# A minibinder against a strand surface of UreE

A tyrosine on a β-strand dominates this site, offering both an aromatic face and a hydroxyl among mostly small or aliphatic neighbours. It belongs to the urease accessory protein UreE from a Desulfovibrionaceae bacterium, here paired with a 65-residue minibinder. All structures and binding effects below are computed, and none was measured.

Target: MLKIVRRCEQCATDEQACGLTLGFEERRKSRQKVRLDDGREAALHLPRGTVLRQGDVLEAEGGERVVVRAEAERLSYVLCPDPAALARLCYHLGNRHHPVQIEGERVFYPAGPVIDAMVAELGHAVAAVSAAFEPECGAHRH

Starting binder: GYSEAERREMRRELREYAEKALRFNPGISRKKLLRMVEDLARVEGFPPGEDGEEIVREVMDEFRQ

Here is the predicted structure of the unmutated complex.
């Protein structure tokens, strides 16, 4: 079983490097068993707190490199041009510990009927989209 | 190129979003609603703008009545 031990900083990727396609919840788990895109099992053994992003290059014992691909996930999307309304929306999502991705006036979060209803009650039209989820990191420090 | 089936699905999705946005904010301007529709299209990777104007016009005309 391949053991993946570090994220390679400033590394070039090989065209032939094997992919590792993971959703957000998996990309937060620095220690776990995963399946590479070629079907091999591998163990992630990265420093605690490592969050993998699209395009990260990982290195296994023995030197093999693996490229992280963020899996498209079912997300909810809001466009909120009013800065005060955007702040309130993100406050309410954060107060419920719901992960949120903020891109200018766009807000993405994992879809769900309860959270979508809350967002709608705040006055926002919610659309369903399929996209990679790379949410805001938590505000707390170690 | 998008297929004809993909374009129909795109229009349906954008129209549903426009209808929902208008229901939540009945006073929304045509320009603001168009911006919302065009942004969703960009997020989904659809071509910008051409169908959006028509969708917004249709939705707003139907809603006002």
């Amino acid at each position: 079983m391949l053991k993946i031990v570090r994220r390679c900083e400033q590394c070039a990727t090989d065209e032939q490097a094997c992919g590792l396609t993971l959703g957000f919840e998996e990309r937060r788990k620095s220690r776990q068993k995963v399946r590479l895109d070629d079907g091999r099992e591998a163990a992630l053994h990265l420093p605690r707190g490592t969050v993998l992003r699209q395009g990260d290059v990982l290195e296994a014992e023995g030197g093999e490199r693996v490229v992280v691909r963020a899996e498209a996930e079912r997300l909810s999307y809001v466009l909120c041009p009013d800065p005060a309304a955007l702040a309130r929306l993100c406050y309410h999502l954060g107060n419920r510990h719901h992960p949120v991705q903020i891109e200018g006036e766009r807000v993405f979060y994992p879809a769900g009927p309860v959270i979508d209803a809350m967002v709608a009650e705040l006055g926002h039209a919610v659309a369903a989209v399929s996209a990679a989820f790379e949410p805001e990191c938590g505000a707390h420090r170690h | 190129g998008y297929s004809e089936a993909e374009r129909r699905e795109m229009r349906r999705e954008l129209r549903e979003y426009a209808e929902k946005a208008l229901r939540f904010n009945p006073g929304i301007s045509r320009k603001k609603l168009l911006r919302m529709v065009e942004d969703l299209a960009r997020v989904e990777g659809f071509p910008p703008g051409e169908d959006g104007e028509e969708i917004v016009r249709e939705v707003m005309d139907e809603f006002r009545q």

The binder approaches that tyrosine, Tyr77, with two helices. From the first, Tyr17 reaches it, while Lys20 and Phe24 lie along the target loop around Ala125. From the second, Asp39, Leu40 and Val43 surround it. Each trial is compared with the reference, the best design so far, initially the starting binder.

## Around the target's Tyr77 and Arg106

The first trial, Asp39Met + Arg42Tyr, scores far below the reference. Binder Asp39 normally hydrogen-bonds to target Tyr77, touches Leu79 and forms a salt bridge with Arg106, whereas binder Arg42 sits near Arg106 with the same charge. The variant cannot be placed reliably, so removing that likely repulsion apparently fails to offset losing the carboxylate.

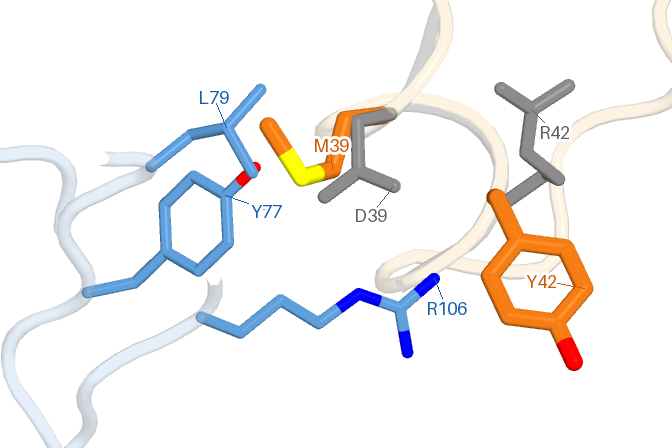
Asp39Met + Arg42Tyr overlaid on the reference pose near Tyr77, Leu79 and Arg106, with old side chains gray, new ones orange and target residues blue. Throughout, dashed lines are the polar contacts of just the one model drawn; some don't hold up in repeat predictions, and the text doesn't count them.

With Asp39Ser + Arg42Tyr, computed binding goes down sharply. Serine hydrogen-bonds to target Tyr77 and Arg106, and Tyr42 rests against Arg106, but the salt bridge disappears and binder Val43 loses touch with that arginine. Neutral hydrogen bonds may be a poor substitute for the charge pair.

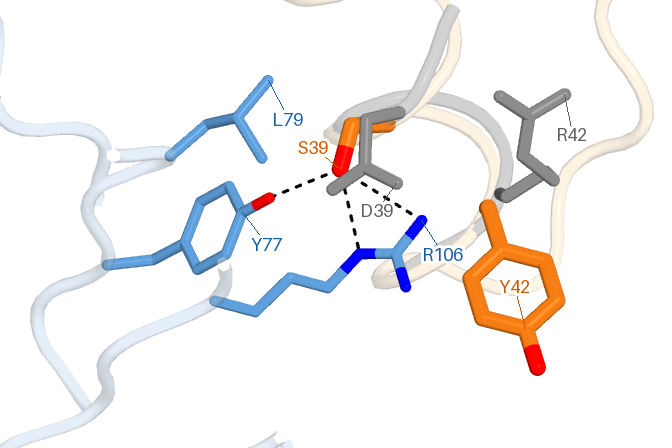
Asp39Ser + Arg42Tyr beside target Tyr77, Leu79 and Arg106.

Tyr17Glu + Glu44Val is predicted to be strongly deleterious. Binder Tyr17 had covered target Tyr77, Ala125 and Ala127, and Glu44 had leaned on Val129. No dependable pose remains, plausibly because a carboxylate suits this nonpolar patch poorly.

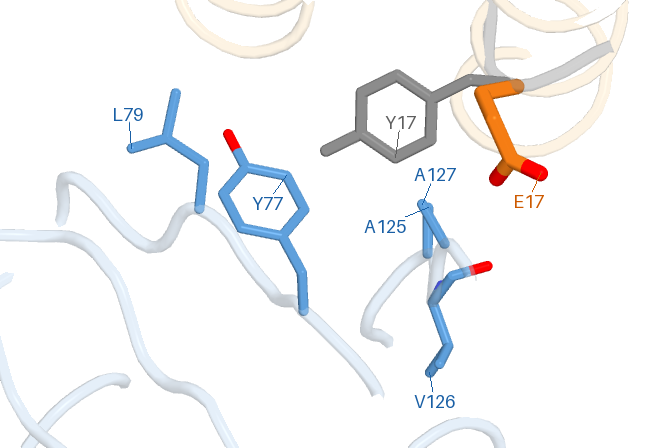
Tyr17Glu overlaid on the reference pose, near target Tyr77, Ala125 and Ala127.

Phe24Glu + Asp39Thr also scores far below the reference. It removes both the ring lying against target Ala120, His124 and Ala125 and the charge facing Arg106. The binder's placement becomes uncertain, and either loss could be responsible.

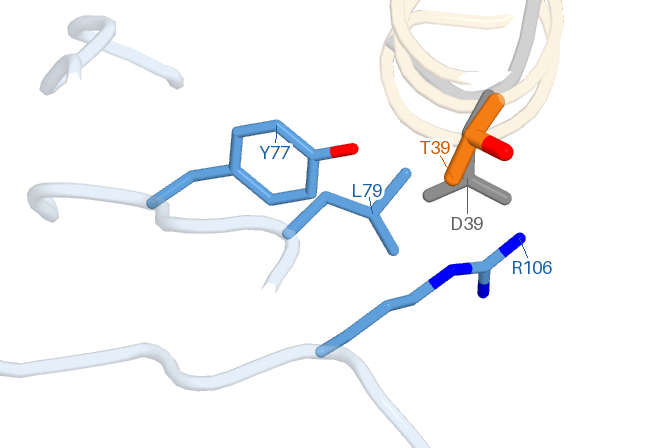
Asp39Thr overlaid on the reference pose, facing target Tyr77, Leu79 and Arg106.

## The nonpolar patch from Tyr77 to Val129

Computed binding falls steeply with Tyr17Phe + Leu40Ala. Leu40 had contacted target Tyr77 and Ala127, but alanine only grazes Val129. The binder shifts: Phe17 leaves Ala125 for Ala128 and Val129, and Lys20 loses its hydrogen bond to the target's Val126 backbone. Fresh contacts form elsewhere but seem not to replace the original fit.

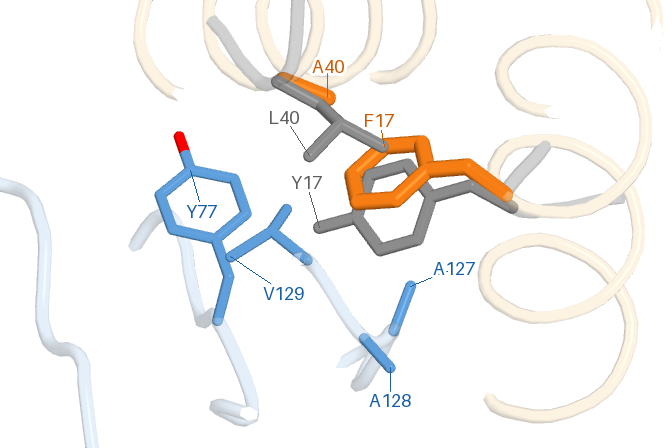
Tyr17Phe + Leu40Ala near target Tyr77 and Ala127 to Val129, with the old binder overlaid on the new pose.

For Val43Leu + Glu44Ser, the prediction is again strongly deleterious. Leucine keeps valine's contacts with target Tyr77, Phe108 and Val129 but misses Arg106, and the short serine no longer reaches Val129. Binder Lys32 gains contact with target Pro81, evidently too little to compensate.

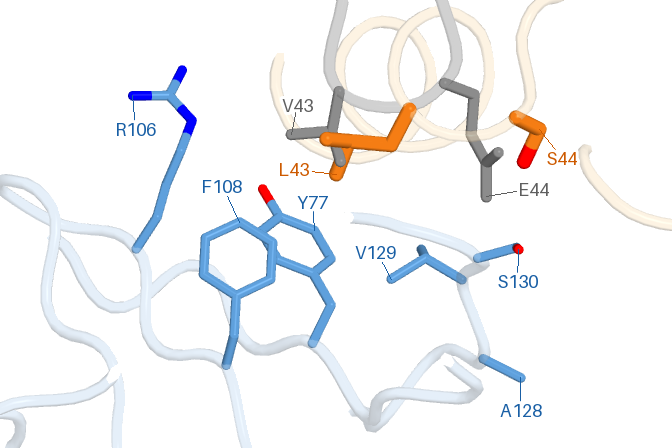
Val43Leu + Glu44Ser beside target Tyr77, Arg106, Phe108 and Val129.

Leu40Tyr + Val43Ser scores well below the reference, a large loss. Both original side chains lie against target Tyr77, and the variant has no trustworthy pose. A bulky ring may crowd position 40, while serine offers little nonpolar surface at 43.

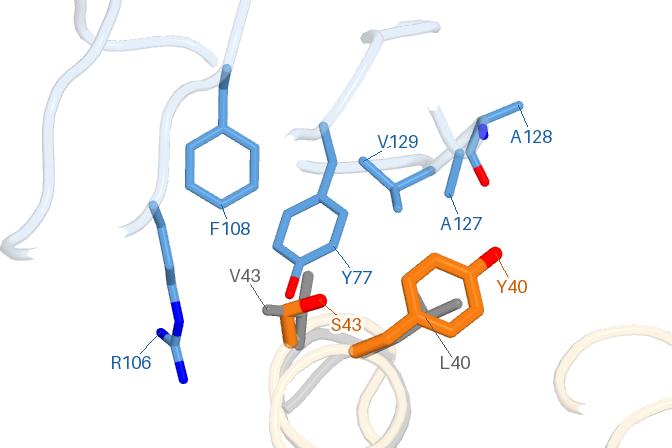
Leu40Tyr + Val43Ser overlaid on the reference pose, near target Tyr77, Phe108 and Ala127.

Tyr17Glu + Phe24Val lowers computed binding drastically. The binder gives up both rings flanking target Ala125, and its position is left unresolved. Charge at 17 is again suspect, although valine may also be too short at 24.

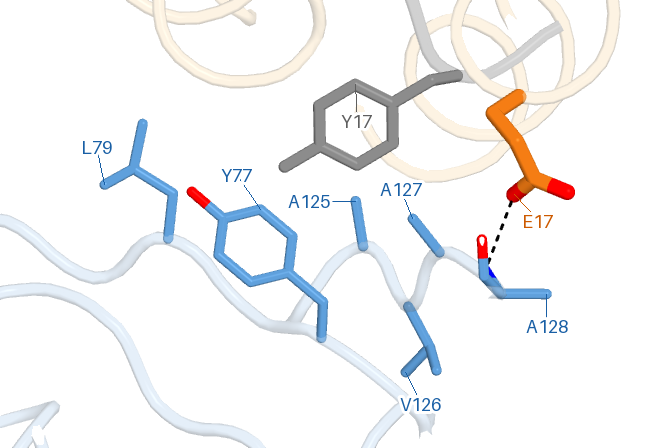
Tyr17Glu beside target Tyr77, Ala125 and Ala127.

A strongly deleterious effect is predicted for Ala21Gly + Asp39Gln. Binder Ala21 only brushes target Ala125, but glycine could loosen its helix, and glutamine cannot form a salt bridge with Arg106. With no reliable complex, these explanations remain untested.

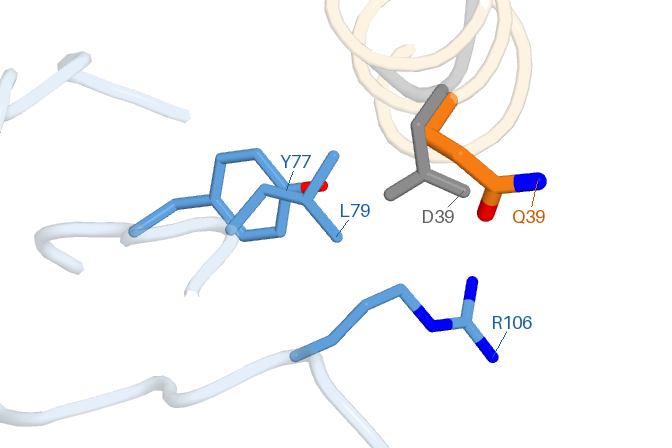
Asp39Gln beside target Tyr77, Leu79 and Arg106.

Tyr17Gln + Glu44Lys scores far below the reference. Glutamine touches target Ala127 and hydrogen-bonds to the Ala128 backbone but leaves Tyr77, while Lys44 merely skims Ala128 and Val129. The binder moves, gaining some contacts around Ala125 but losing Lys20's backbone bond and the salt bridge from its Arg35 to target Glu105. The ring at 17 may help hold the helices in register.

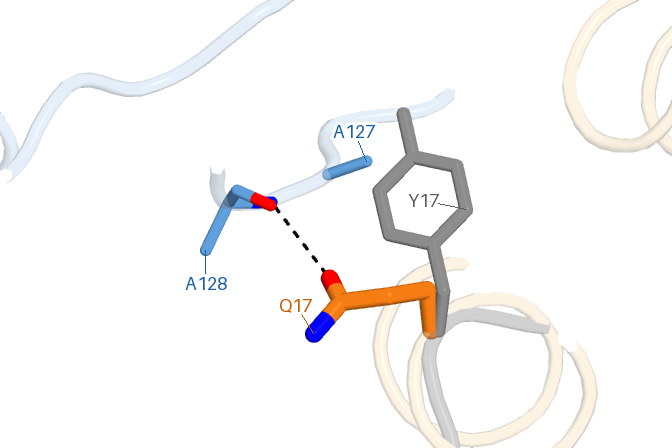
Tyr17Gln near target Ala127 and Ala128, with the old binder overlaid on the new pose.

Under Glu13Met + Tyr17Val, computed binding drops heavily. Binder Glu13 has only a glancing contact with target Ala128, so shortening residue 17 is the likelier cause, though no credible pose confirms it. Hydrophobicity alone may be insufficient there.

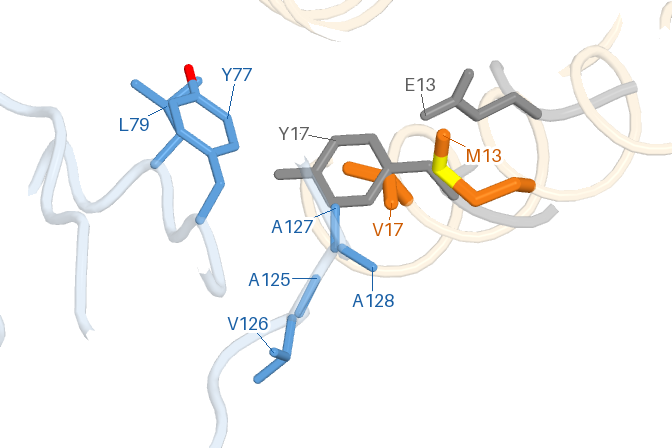
Glu13Met + Tyr17Val near target Tyr77, Ala127 and Ala128.

Glu13Tyr + Val43Leu is predicted to be deleterious, though less severely. Tyr13 gains a hydrogen bond to the target's Ala128 backbone, but Leu43 again misses Arg106, and binder Glu44 loses Val129. Both leucine variants thus suggest that the more compact valine fits better.

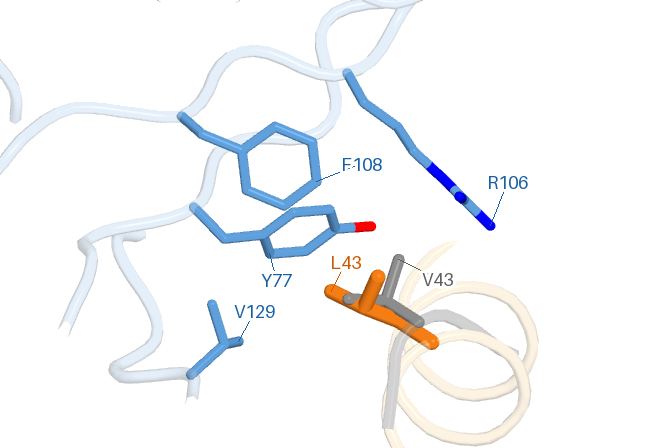
Val43Leu among target Tyr77, Arg106, Phe108 and Val129.

## The Ala125 loop and the charged edge

Tyr17Phe + Phe24Glu scores far below the reference, and the binder cannot be positioned with confidence. Residue 17 loses only its hydroxyl, whereas residue 24 brings a charge to where a ring met target Ala120 and Ala125. The latter seems more disruptive, but neither mutation is isolated.

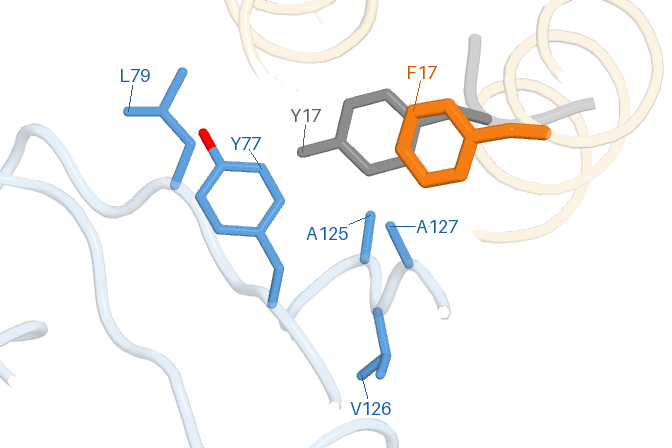
Tyr17Phe beside target Tyr77, Ala125 and Ala127.

Computed binding goes down markedly with Asp39Thr + Arg42Tyr, which yields no secure pose. Threonine, like methionine, serine and glutamine, lacks a charge to pair with target Arg106. Tyr42 has only appeared alongside the loss of Asp39, so its own effect is unknown.

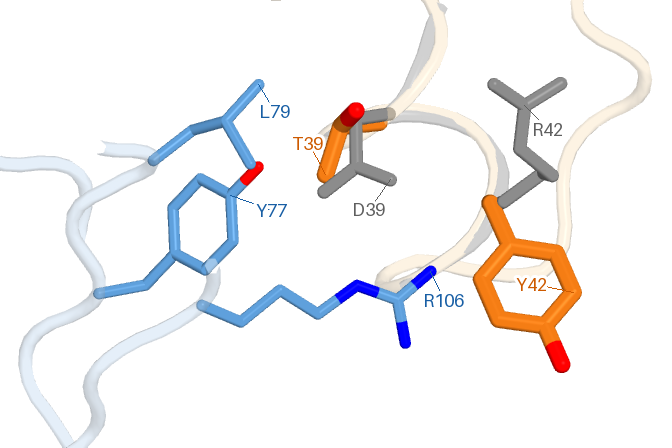
Asp39Thr + Arg42Tyr overlaid on the reference pose, near target Tyr77, Leu79 and Arg106.

Lys20His + Arg35Tyr is predicted to be neutral, and the reference stands. Tyr35 trades the salt bridge with target Glu105 for a hydrogen bond and adds contact with Leu79. His20 stays against Ala125 but lacks the Val126 backbone bond, and binder Tyr17 and Phe24 lose Ala125. Gains and losses may cancel.

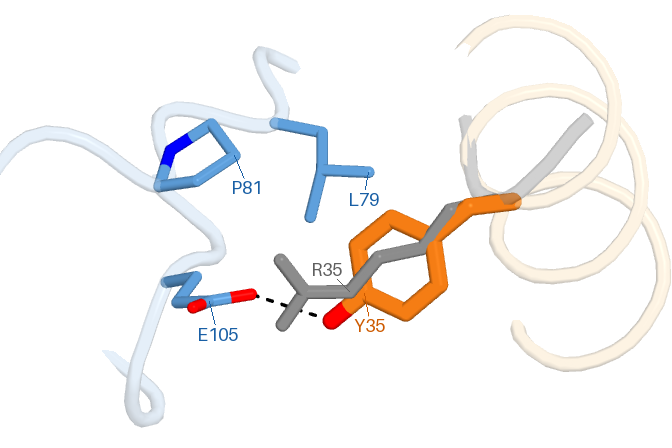
Arg35Tyr beside target Leu79, Pro81 and Glu105.

Glu16Ser + Lys20Gln scores above the reference and replaces it. Residue 16 has no lasting target contact before or after. Glutamine preserves lysine's contact with target Ala125 and its bond to the Val126 backbone, while binder Tyr17 gains contact with Val126 and a hydrogen bond to the Leu79 backbone. A neutral amide may sit more comfortably by this loop, though either mutation could contribute.

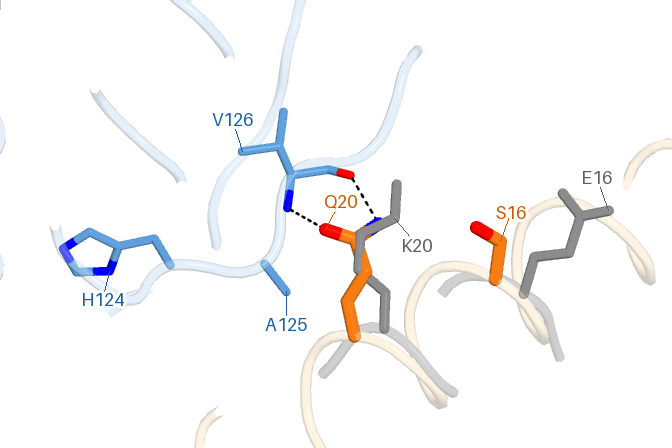
Glu16Ser + Lys20Gln near target His124, Ala125 and Val126.

Added to that design, Phe24Leu + Pro47Gln is predicted to be beneficial and becomes the reference. Leucine keeps target His124 and Ala125 but gives up the ring's contacts with Ala120 and Gly123, and binder Tyr17 loses its bond to Leu79. Residue 47, in a binder loop, makes no persistent target contact in either form. The contacts do not explain this gain.

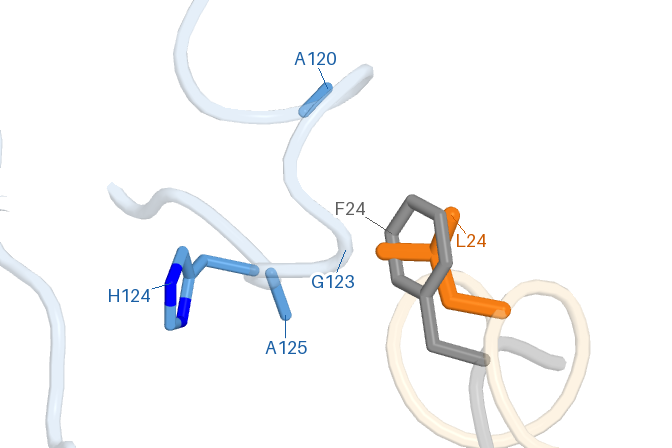
Phe24Leu beside target Ala120, Gly123, His124 and Ala125.

Tyr17Arg + Leu40Tyr sends computed binding far below this reference. Both original residues meet target Tyr77 and Ala127, and the variant has no convincing placement. Charge and extra bulk probably disturb this shared nonpolar contact.

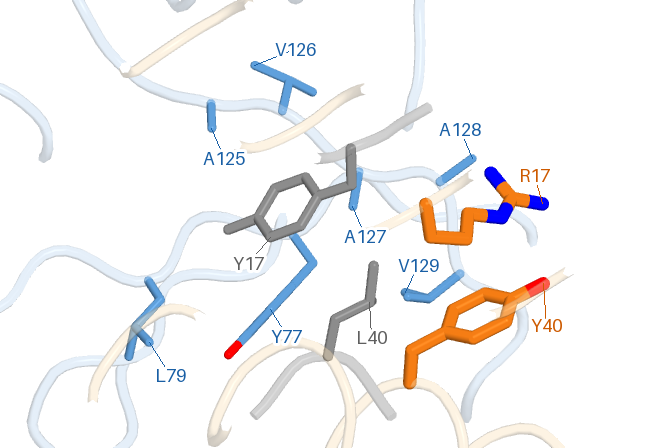
Tyr17Arg + Leu40Tyr near target Tyr77, Ala127 and Val129.

## The interface as a whole

The best design carries Glu16Ser + Lys20Gln + Phe24Leu + Pro47Gln. It scores above the starting binder, and its interface is predicted with confidence.

Final binder: GYSEAERREMRRELRSYAEQALRLNPGISRKKLLRMVEDLARVEGFQPGEDGEEIVREVMDEFRQ

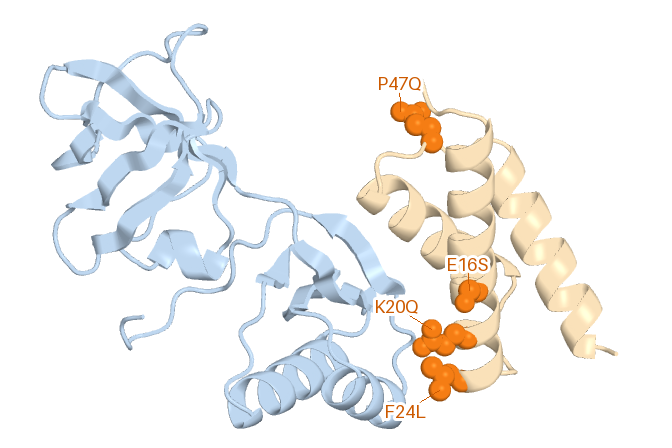
The final complex, with the target pale blue, the binder pale orange and side chains that differ from the start as orange spheres.

Because mutations came in pairs, individual preferences are inferred. The predictions favor enclosing target Tyr77 with a tyrosine at binder position 17, a leucine at 40 and a compact valine at 43, together with an aspartate at 39 that also pairs with target Arg106. Along the target's Ala125 loop, they favor glutamine at 20, bonded to the Val126 backbone, and a sizeable nonpolar residue such as leucine at 24. Glu44 is best kept against target Val129, while position 35 appears to accept arginine or tyrosine opposite Glu105. The predictions disfavor charged or small residues at 17, glutamate at 24, loss of the carboxylate at 39, and resizing the side chains at 40 and 43.